# Fitting a minibinder to a DUF86 protein

Our target is a DUF86 domain-containing protein from Microbacteriaceae, and our binder is a three-helix miniprotein of 79 residues.

Target sequence: MRRTDRECLQDALDHLTVLQAHLAESDRDDQMVMDAAALRLSAAIDSVALVSEETRKGAIDGSSWRLIKSMRNRIVHAYGFMDPAVLRATFDDDIGGFERDVRRLLETLRIG

Starting binder: SDEELEKYLRILEEFIDEMEKKIEEGKLKNPKGVKGFVEKMIEVLKEMLKSASEEDKEAIEEVIEAFKELKEAIEEYMQ

A model of the two together, with the target as the first chain:
């Protein structure tokens, strides 16, 4: 059976929650922590990408989504060339809003 | 589904257990950061209660209580 939009959003929330928990408890200068966080972020974005466009647009505007997908593409295809400061800024400035949007959308689907 | 919520809550419980172990061993490196995350998660879980089924509310409330206990342990650790 194909995963539902709700299941995909929960998968994304799981990844984002683990990512944020480990960033909170760890040294942001630890390369292994940053590598793991980047992988979790890309997995979260891939999970949201499986959600129907109609559903996703309910909480995540198109320009924000394009920016987030661009980050996922850099992680998957060019990670070794990424400036670590750009990745840290993503975690500090952008990921909280993304998590909030995913969580709100999931809660809307649970209520019906 | 209930299964997906249970998985999410289990992820949180595992994190709580890990932090409690680090406190016991004197190895919690960033207590201030973890306290902030705990406070955020309590807020998130309380929001989730608003839409939770009666069956799910008990499970969510148990995790909220566990986070509150962890918060107190962190505050004592920081003294």
């Amino acid at each position: 059976m194909r995963r539902t939009d709700r299941e995909c959003l929960q998968d994304a929330l799981d990844h984002l929650t683990v990512l944020q928990a480990h960033l909170a408890e760890s040294d942001r200068d630890d390369q292994m922590v940053m590598d793991a966080a980047a992988l979790r972020l890309s997995a979260a974005i891939d999970s949201v990408a499986l959600v129907s466009e109609e559903t996703r647009k309910g909480a995540i505007d198109g320009s924000s989504w394009r920016l987030i997908k661009s980050m996922r593409n850099r992680i998957v295809h060019a990670y070794g060339f990424m400036d670590p400061a750009v990745l840290r800024a993503t975690f500090d400035d952008d990921i909280g809003g993304f998590e909030r949007d995913v969580r709100r959308l999931l809660e809307t689907l649970r209520i019906g | 589904s209930d299964e997906e919520l249970e998985k999410y809550l289990r992820i949180l419980e595992e994190f709580i257990d890990e932090m409690e172990k680090k406190i016991e061993e004197g190895k919690l490196k960033n207590p201030k950061g973890v306290k902030g995350f705990v406070e955020k998660m309590i807020e998130v879980l309380k929001e989730m209660l608003k839409s939770a089924s009666e069956e799910d509310k008990e499970a969510i409330e148990e995790v909220i209580e566990a986070f509150k206990e962890l918060k107190e342990a962190i505050e004592e650790y920081m003294q």

The site is mostly helical. One stretch of the target runs from Q10 to E25, with the acidic D14 and E25 flanking T17, V18, Q20, A21 and A24. Another contributes the charged E99, R100 and R103. The binder approaches mainly with its first two helices. All the structures and binding effects here come from prediction, not from laboratory tests.

## The rims of the site

Our first trial is M48R, in the binder's second helix, where the methionine grazes target E107 and R110. Carrying this swap, the binder is predicted to attach far less firmly. No reliable pose emerges, so contacts cannot tell us why, and M48 stays.

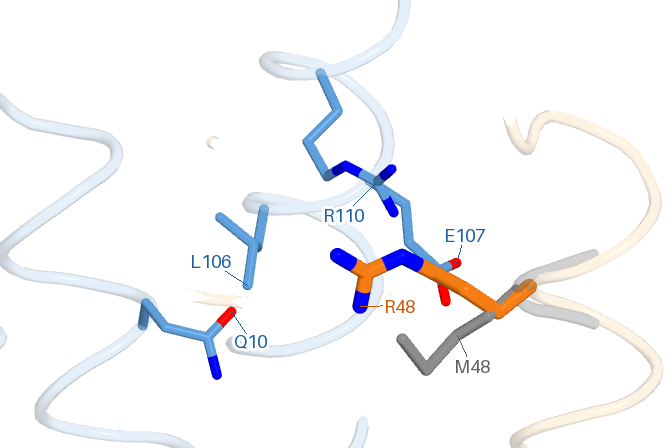
M48R laid onto the earlier pose near target E107 and R110, with the old side chain gray, the new one orange and target residues blue. Only one of the repeated predictions is pictured each time, with dashes for its possible hydrogen bonds; a bond that most other predictions lack is treated as absent in the text.

At the opposite rim we try E18K, in the first helix, where the glutamate sits close to the like charge of target E25. I'd call this a winner for predicted binding. The lysine forms a salt bridge with E25, so repulsion has probably become attraction. K18 is carried forward.

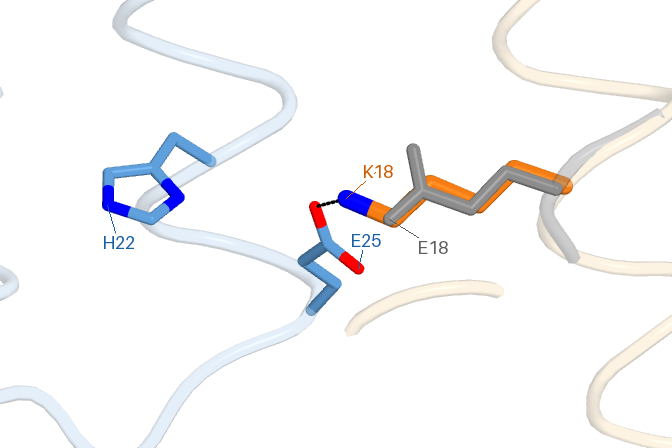
E18K beside target H22 and E25.

## Along the two binding helices

The next trial combines I11L, L12N, F15Y and S51Y. Binder I11 rests against target D14 and V18, L12 skims T17, F15 covers A21, and S51 hydrogen-bonds to E107. The predicted binding verdict is much worse than for the best design so far. The complex has no dependable arrangement. Extra polarity at 12 and 15 may disturb a nonpolar face, but no swap can be singled out, and all are dropped.

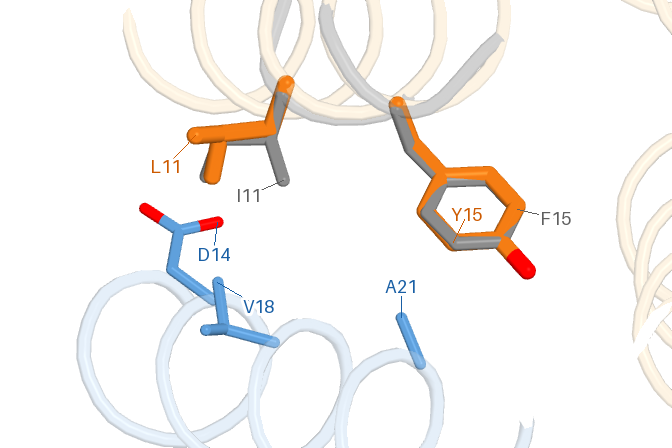
I11L and F15Y laid onto the earlier pose by target D14, V18 and A21.

Now take M41Q and V44I in the second helix. Binder M41 has no lasting target contact, while V44 leans on target R103. The pair renders the binder more potent in the prediction. I44 still meets R103, and Q41 brushes target T17 and Q20. Elsewhere, binder K7 gains a salt bridge to target D11 and binder K40 a hydrogen bond to Q20, while binder Y8 leaves target L13. The helices may be seating better, and both swaps are kept.

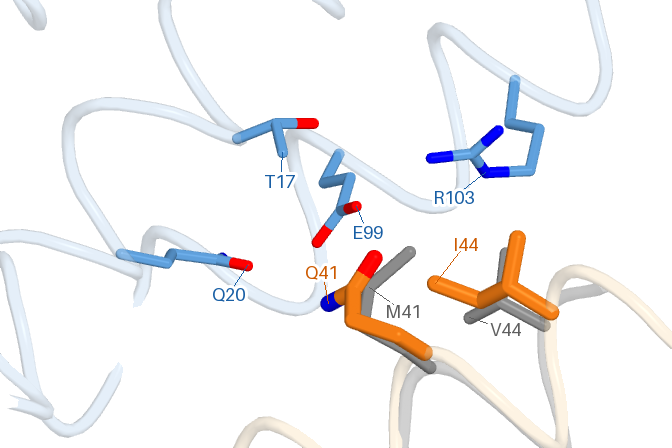
V44I and M41Q with target T17, Q20, E99 and R103.

Then come E4Y, I11F, K40R and E76K. Binder E4 lies near the like charge of target E7, I11 touches D14 and V18, K40 bonds to Q20 and E99, and E76 makes no regular contact. A note on this set: predicted binding goes up.

Y4 now lies across target Q10, L13 and D14, and F11 spans T17, V18 and A21. R40 keeps the E99 salt bridge and rests against R100, despite the positive charge there and on R103. K76 stays clear of the target, and binder K7 loses its bridge to D11 but settles against D14. Broader aromatic coverage and one less repulsion plausibly help, though the credit belongs to the group. All four go forward.

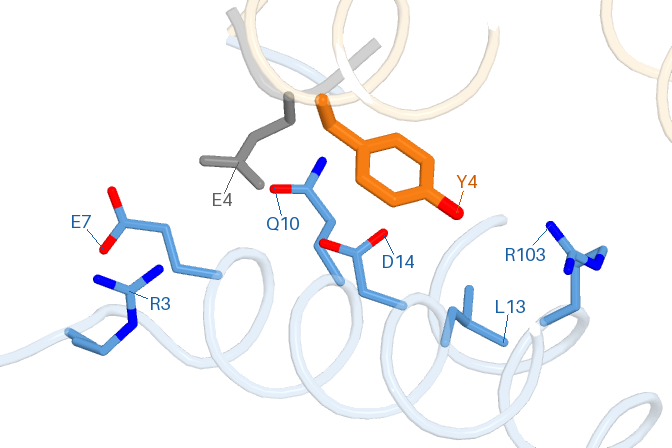
E4Y among target E7, Q10, L13 and D14.

## Around the target's acidic residues

This trial pairs S1Y, at a binder terminus that stays off the target, with M19K, where the methionine lies against target E25. With these in place, the target is predicted to be engaged far worse than by the best design so far. Y1 finds no partner. K19 makes a salt bridge to E25, but binder K18 and K22 both lose theirs, suggesting that the lysines compete for one carboxylate. Neither swap stays.

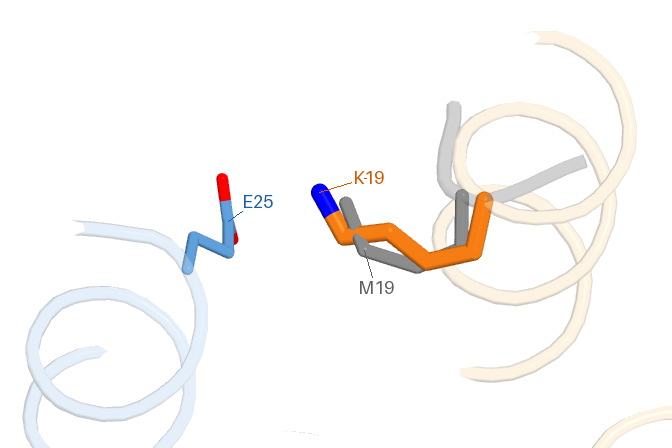
M19K beside target E25.

Next are K7E and F37I. Binder K7 forms a salt bridge with target D14, and F37 covers Q20, A21 and A24. Carrying both, the binder is expected to attach much less firmly, and it finds no convincing pose. A glutamate would likely repel D14, and isoleucine offers less surface than a ring. Either could be responsible, and we drop both.

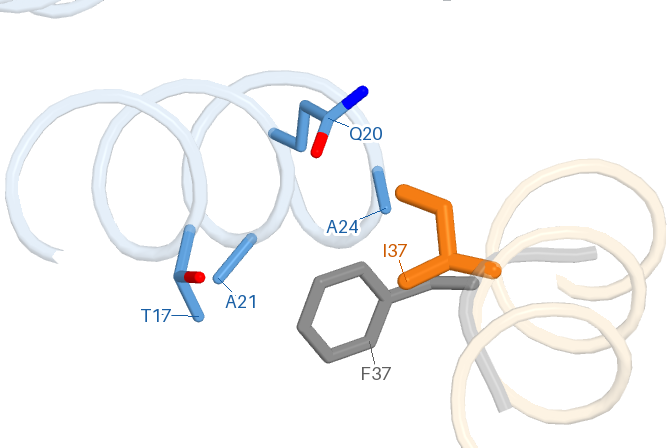
F37I laid onto the earlier pose over target Q20, A21 and A24.

We turn to F11V and R40E. The binder's ring spans target T17, V18 and A21, and its arginine bridges to E99 beside R100 and R103. I'd call this pair a heavy loser for predicted binding. V11 only skims T17 and V18, while E40 faces the like charge of E99. Binder Y4 gains a hydrogen bond to target R103, but that apparently cannot offset thinner packing and a lost bridge. Both swaps are discarded.

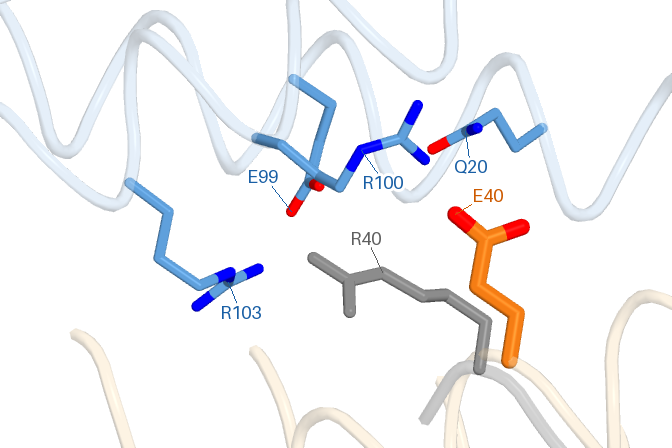
R40E among target Q20, E99, R100 and R103.

The following trial is E47H alone, at a second-helix position with no persistent target contact. The computed binding verdict is about steady. The histidine hydrogen-bonds to target E107, but such a peripheral bond may be worth little more than the bonds to water it replaces. We keep E47.

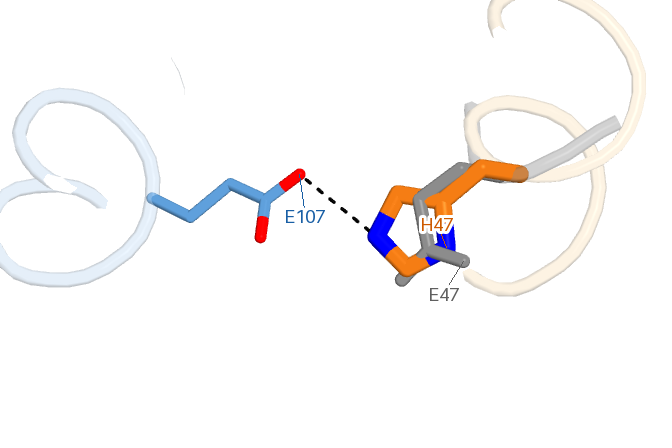
E47H beside target E107.

## The second helix and its neighbors

Here we combine S1N, F11V, R40I and I44F. Binder S1 is free, F11 covers target T17, V18 and A21, R40 bridges to E99, and I44 meets R103. The set renders the binder far less potent in the model. F44 spreads over target E99, R100 and R103, and binder Y8 also reaches R103. But N1 remains free, V11 just grazes T17, and I40 just grazes R100. The added contact seems not to replace the ring at 11 and the charge at 40, and nothing is retained.

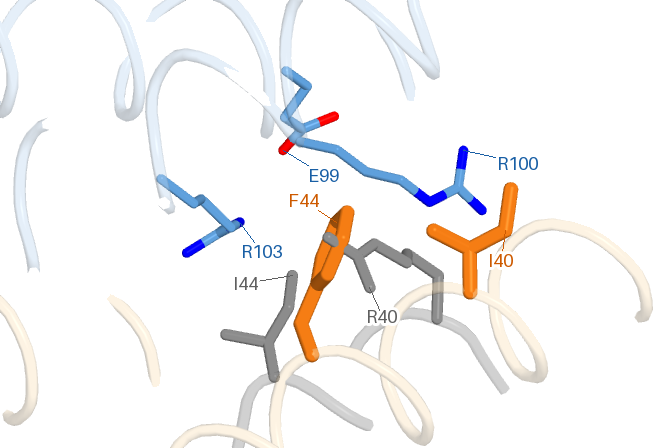
I44F and R40I against target E99, R100 and R103.

Now consider G33L, R40N, Q41R and E47R. Binder G33 and Q41 lightly touch target A24 and T17 respectively, R40 pairs with E99, and E47 has no settled partner. A note on these swaps: predicted binding goes sharply down. There is no trustworthy pose to inspect. Crowding at A24 and loss of the E99 bridge are both candidates, and the set is dropped.

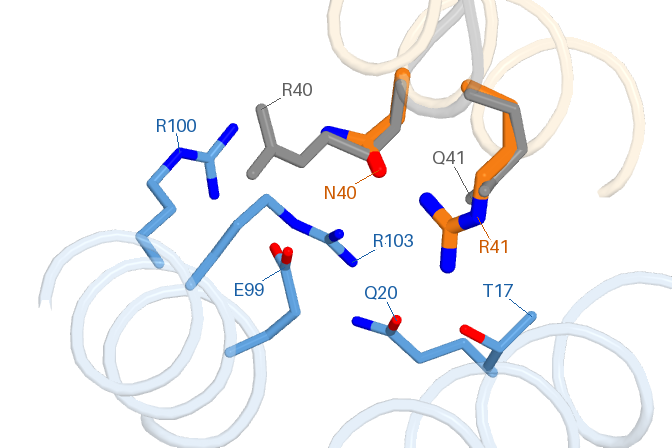
R40N and Q41R laid onto the earlier pose near target T17, Q20, E99 and R103.

Next we try V34F and M48Q. Binder V34 sits against target E25, and M48 now brushes R103. With this pair in place, modelled engagement is far poorer than for the best design so far, with no well-defined pose. The ring may be too large. Alternatively, since both polar replacements at 48 have accompanied large losses, the methionine may support the binder's fold. Both original residues stay.

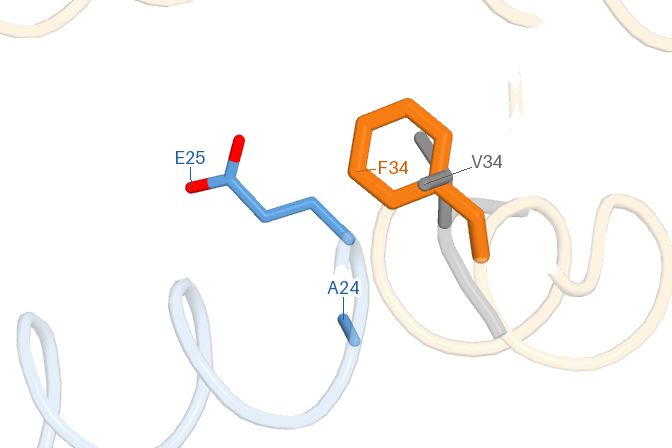
V34F laid onto the earlier pose by target A24 and E25.

Then come S1W, at the binder's free terminus, and I44K, where isoleucine rests on target R103. Carrying these, the binder is predicted to hold on far less firmly. W1 reaches target L106, E107 and R110. K44 bridges to E99 but sits near the positive R103, and binder R40 loses both E99 and R100. The lysine seems to take over an existing partner, though the tryptophan could also be shifting the binder. We keep neither.

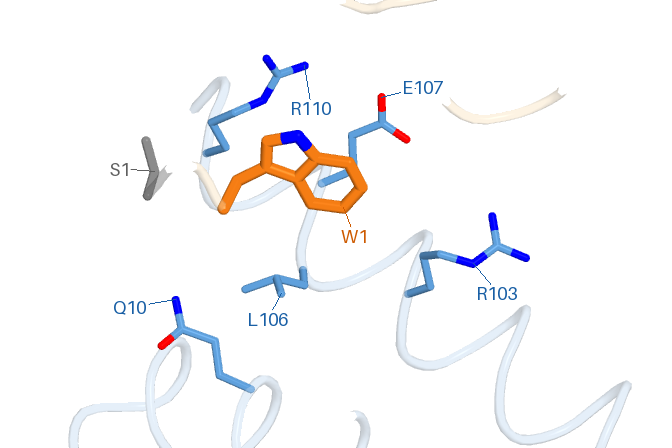
S1W near target L106, E107 and R110, with the old binder laid onto the new pose.

The next swap is G33A, where the binder's glycine only skims target A24. I'd call it roughly neutral for predicted binding. The methyl group nestles against A24, binder K18 adds packing with target E25, and binder N30 hydrogen-bonds to the backbone of target S26. Why these bring no clear gain is unexplained, and G33 stays.

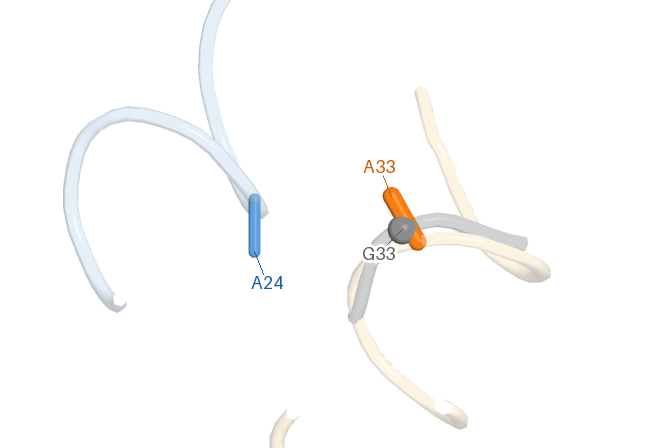
G33A beside target A24.

## The aromatic positions and nearby residues

This trial brings together Y4N, K22P, F37L and E47Q. Binder Y4 covers target Q10, L13 and D14, K22 bridges to E25, F37 covers Q20, A21 and A24, and E47 is unengaged. The verdict on predicted binding is much worse, without a credible pose. Two rings and a charge disappear, and proline tends to break helices, so there are several possible causes. All are set aside.

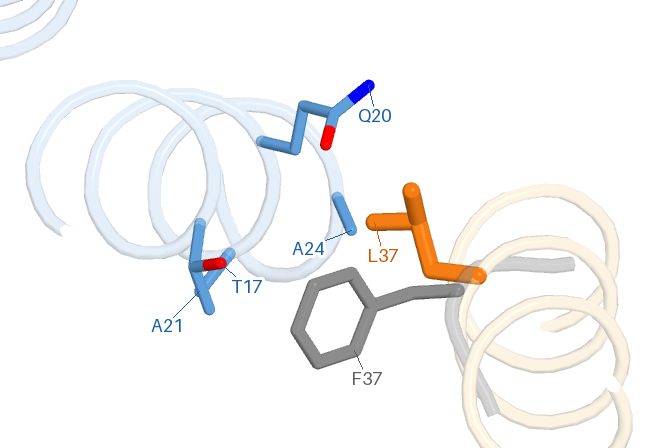
F37L laid onto the earlier pose over target Q20, A21 and A24.

We move to Y4H and F15G, at binder rings that cover the target's Q10, L13 and D14 patch and its A21, respectively. The pair renders the binder far less potent by prediction, and its placement is uncertain. Histidine is smaller than tyrosine, while glycine removes a side chain and can loosen a helix. Either might matter, and neither is adopted.

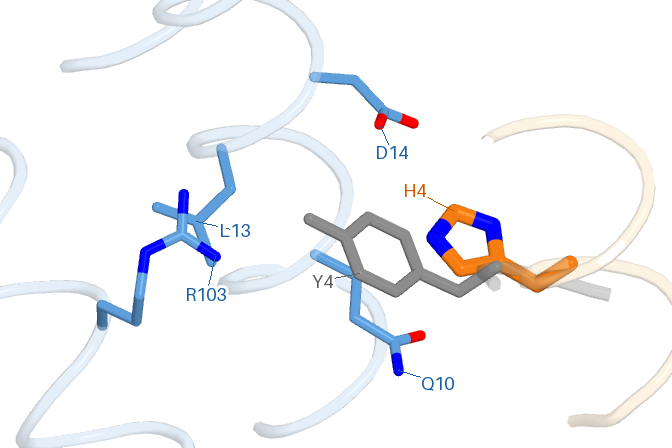
Y4H laid onto the earlier pose by target Q10, L13 and D14.

Now take Y8T and G33I. Binder Y8 lies against target T17, and G33 lightly meets A24. A note on this pair: expected binding falls steeply, and no stable placement is found. Threonine may not reach T17. Position 33, which accepts alanine, may also lack room for isoleucine or the earlier leucine, though neither is tried alone. Both swaps are dropped.

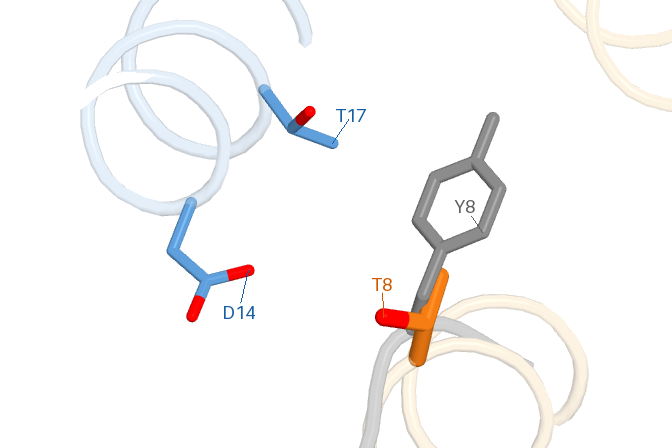
Y8T laid onto the earlier pose near target D14 and T17.

Here we pair K29N, in a binder loop that grazes target E25, with I44Y, where isoleucine meets R103. With both in place, the target is predicted to be engaged far worse than by the best design so far. N29 loses touch with the target. Y44 contacts E99 and R103, and binder F37 reaches T17, but binder K22 and R40 lose their salt bridges. The bulky ring may be displacing R40. Neither swap is kept.

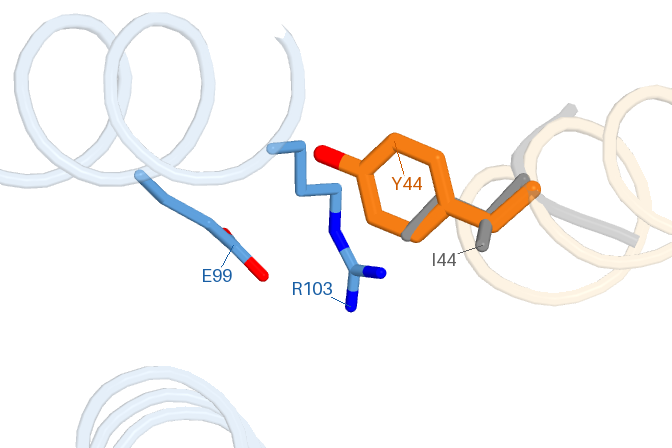
I44Y against target E99 and R103.

## The whole interface

The overall best design carries E4Y, I11F, E18K, K40R, M41Q, V44I and E76K. Its predicted binding is far better than the starting binder's, and its interface is modelled with confidence.

Final binder: SDEYLEKYLRFLEEFIDKMEKKIEEGKLKNPKGVKGFVERQIEILKEMLKSASEEDKEAIEEVIEAFKELKEAIEKYMQ

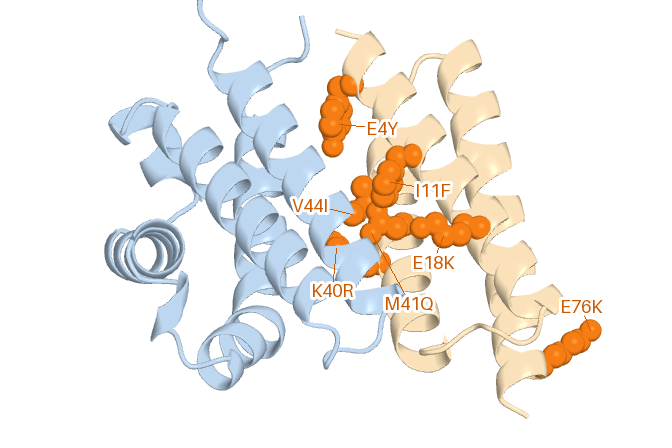
The final complex, with the target pale blue, the binder pale orange and side chains that differ from the start as orange spheres.

So what does this target want? The predictions favor aromatic side chains at binder positions 4, 8, 11, 15 and 37, covering the target helix from Q10 to A24, where small residues plausibly leave room for rings. Binder M19 and V34 add packing against target E25, and binder N30 hydrogen-bonds to the backbone of A24.

Around that surface, they favor positive charges facing the target's acids: binder K7 at D14, K18 and K22 at E25, and R40 at E99. The swap to K18 is the only predicted gain isolated on its own. Position 44 appears to suit a medium-sized nonpolar residue against target R103, position 33 a glycine or alanine, and position 48 its methionine.

With the caution that most swaps come in groups, the predictions argue against shrinking the rings, adding bulk at 33, 34 or 44, placing acids opposite acids, and adding lysines that compete for a partner already engaged.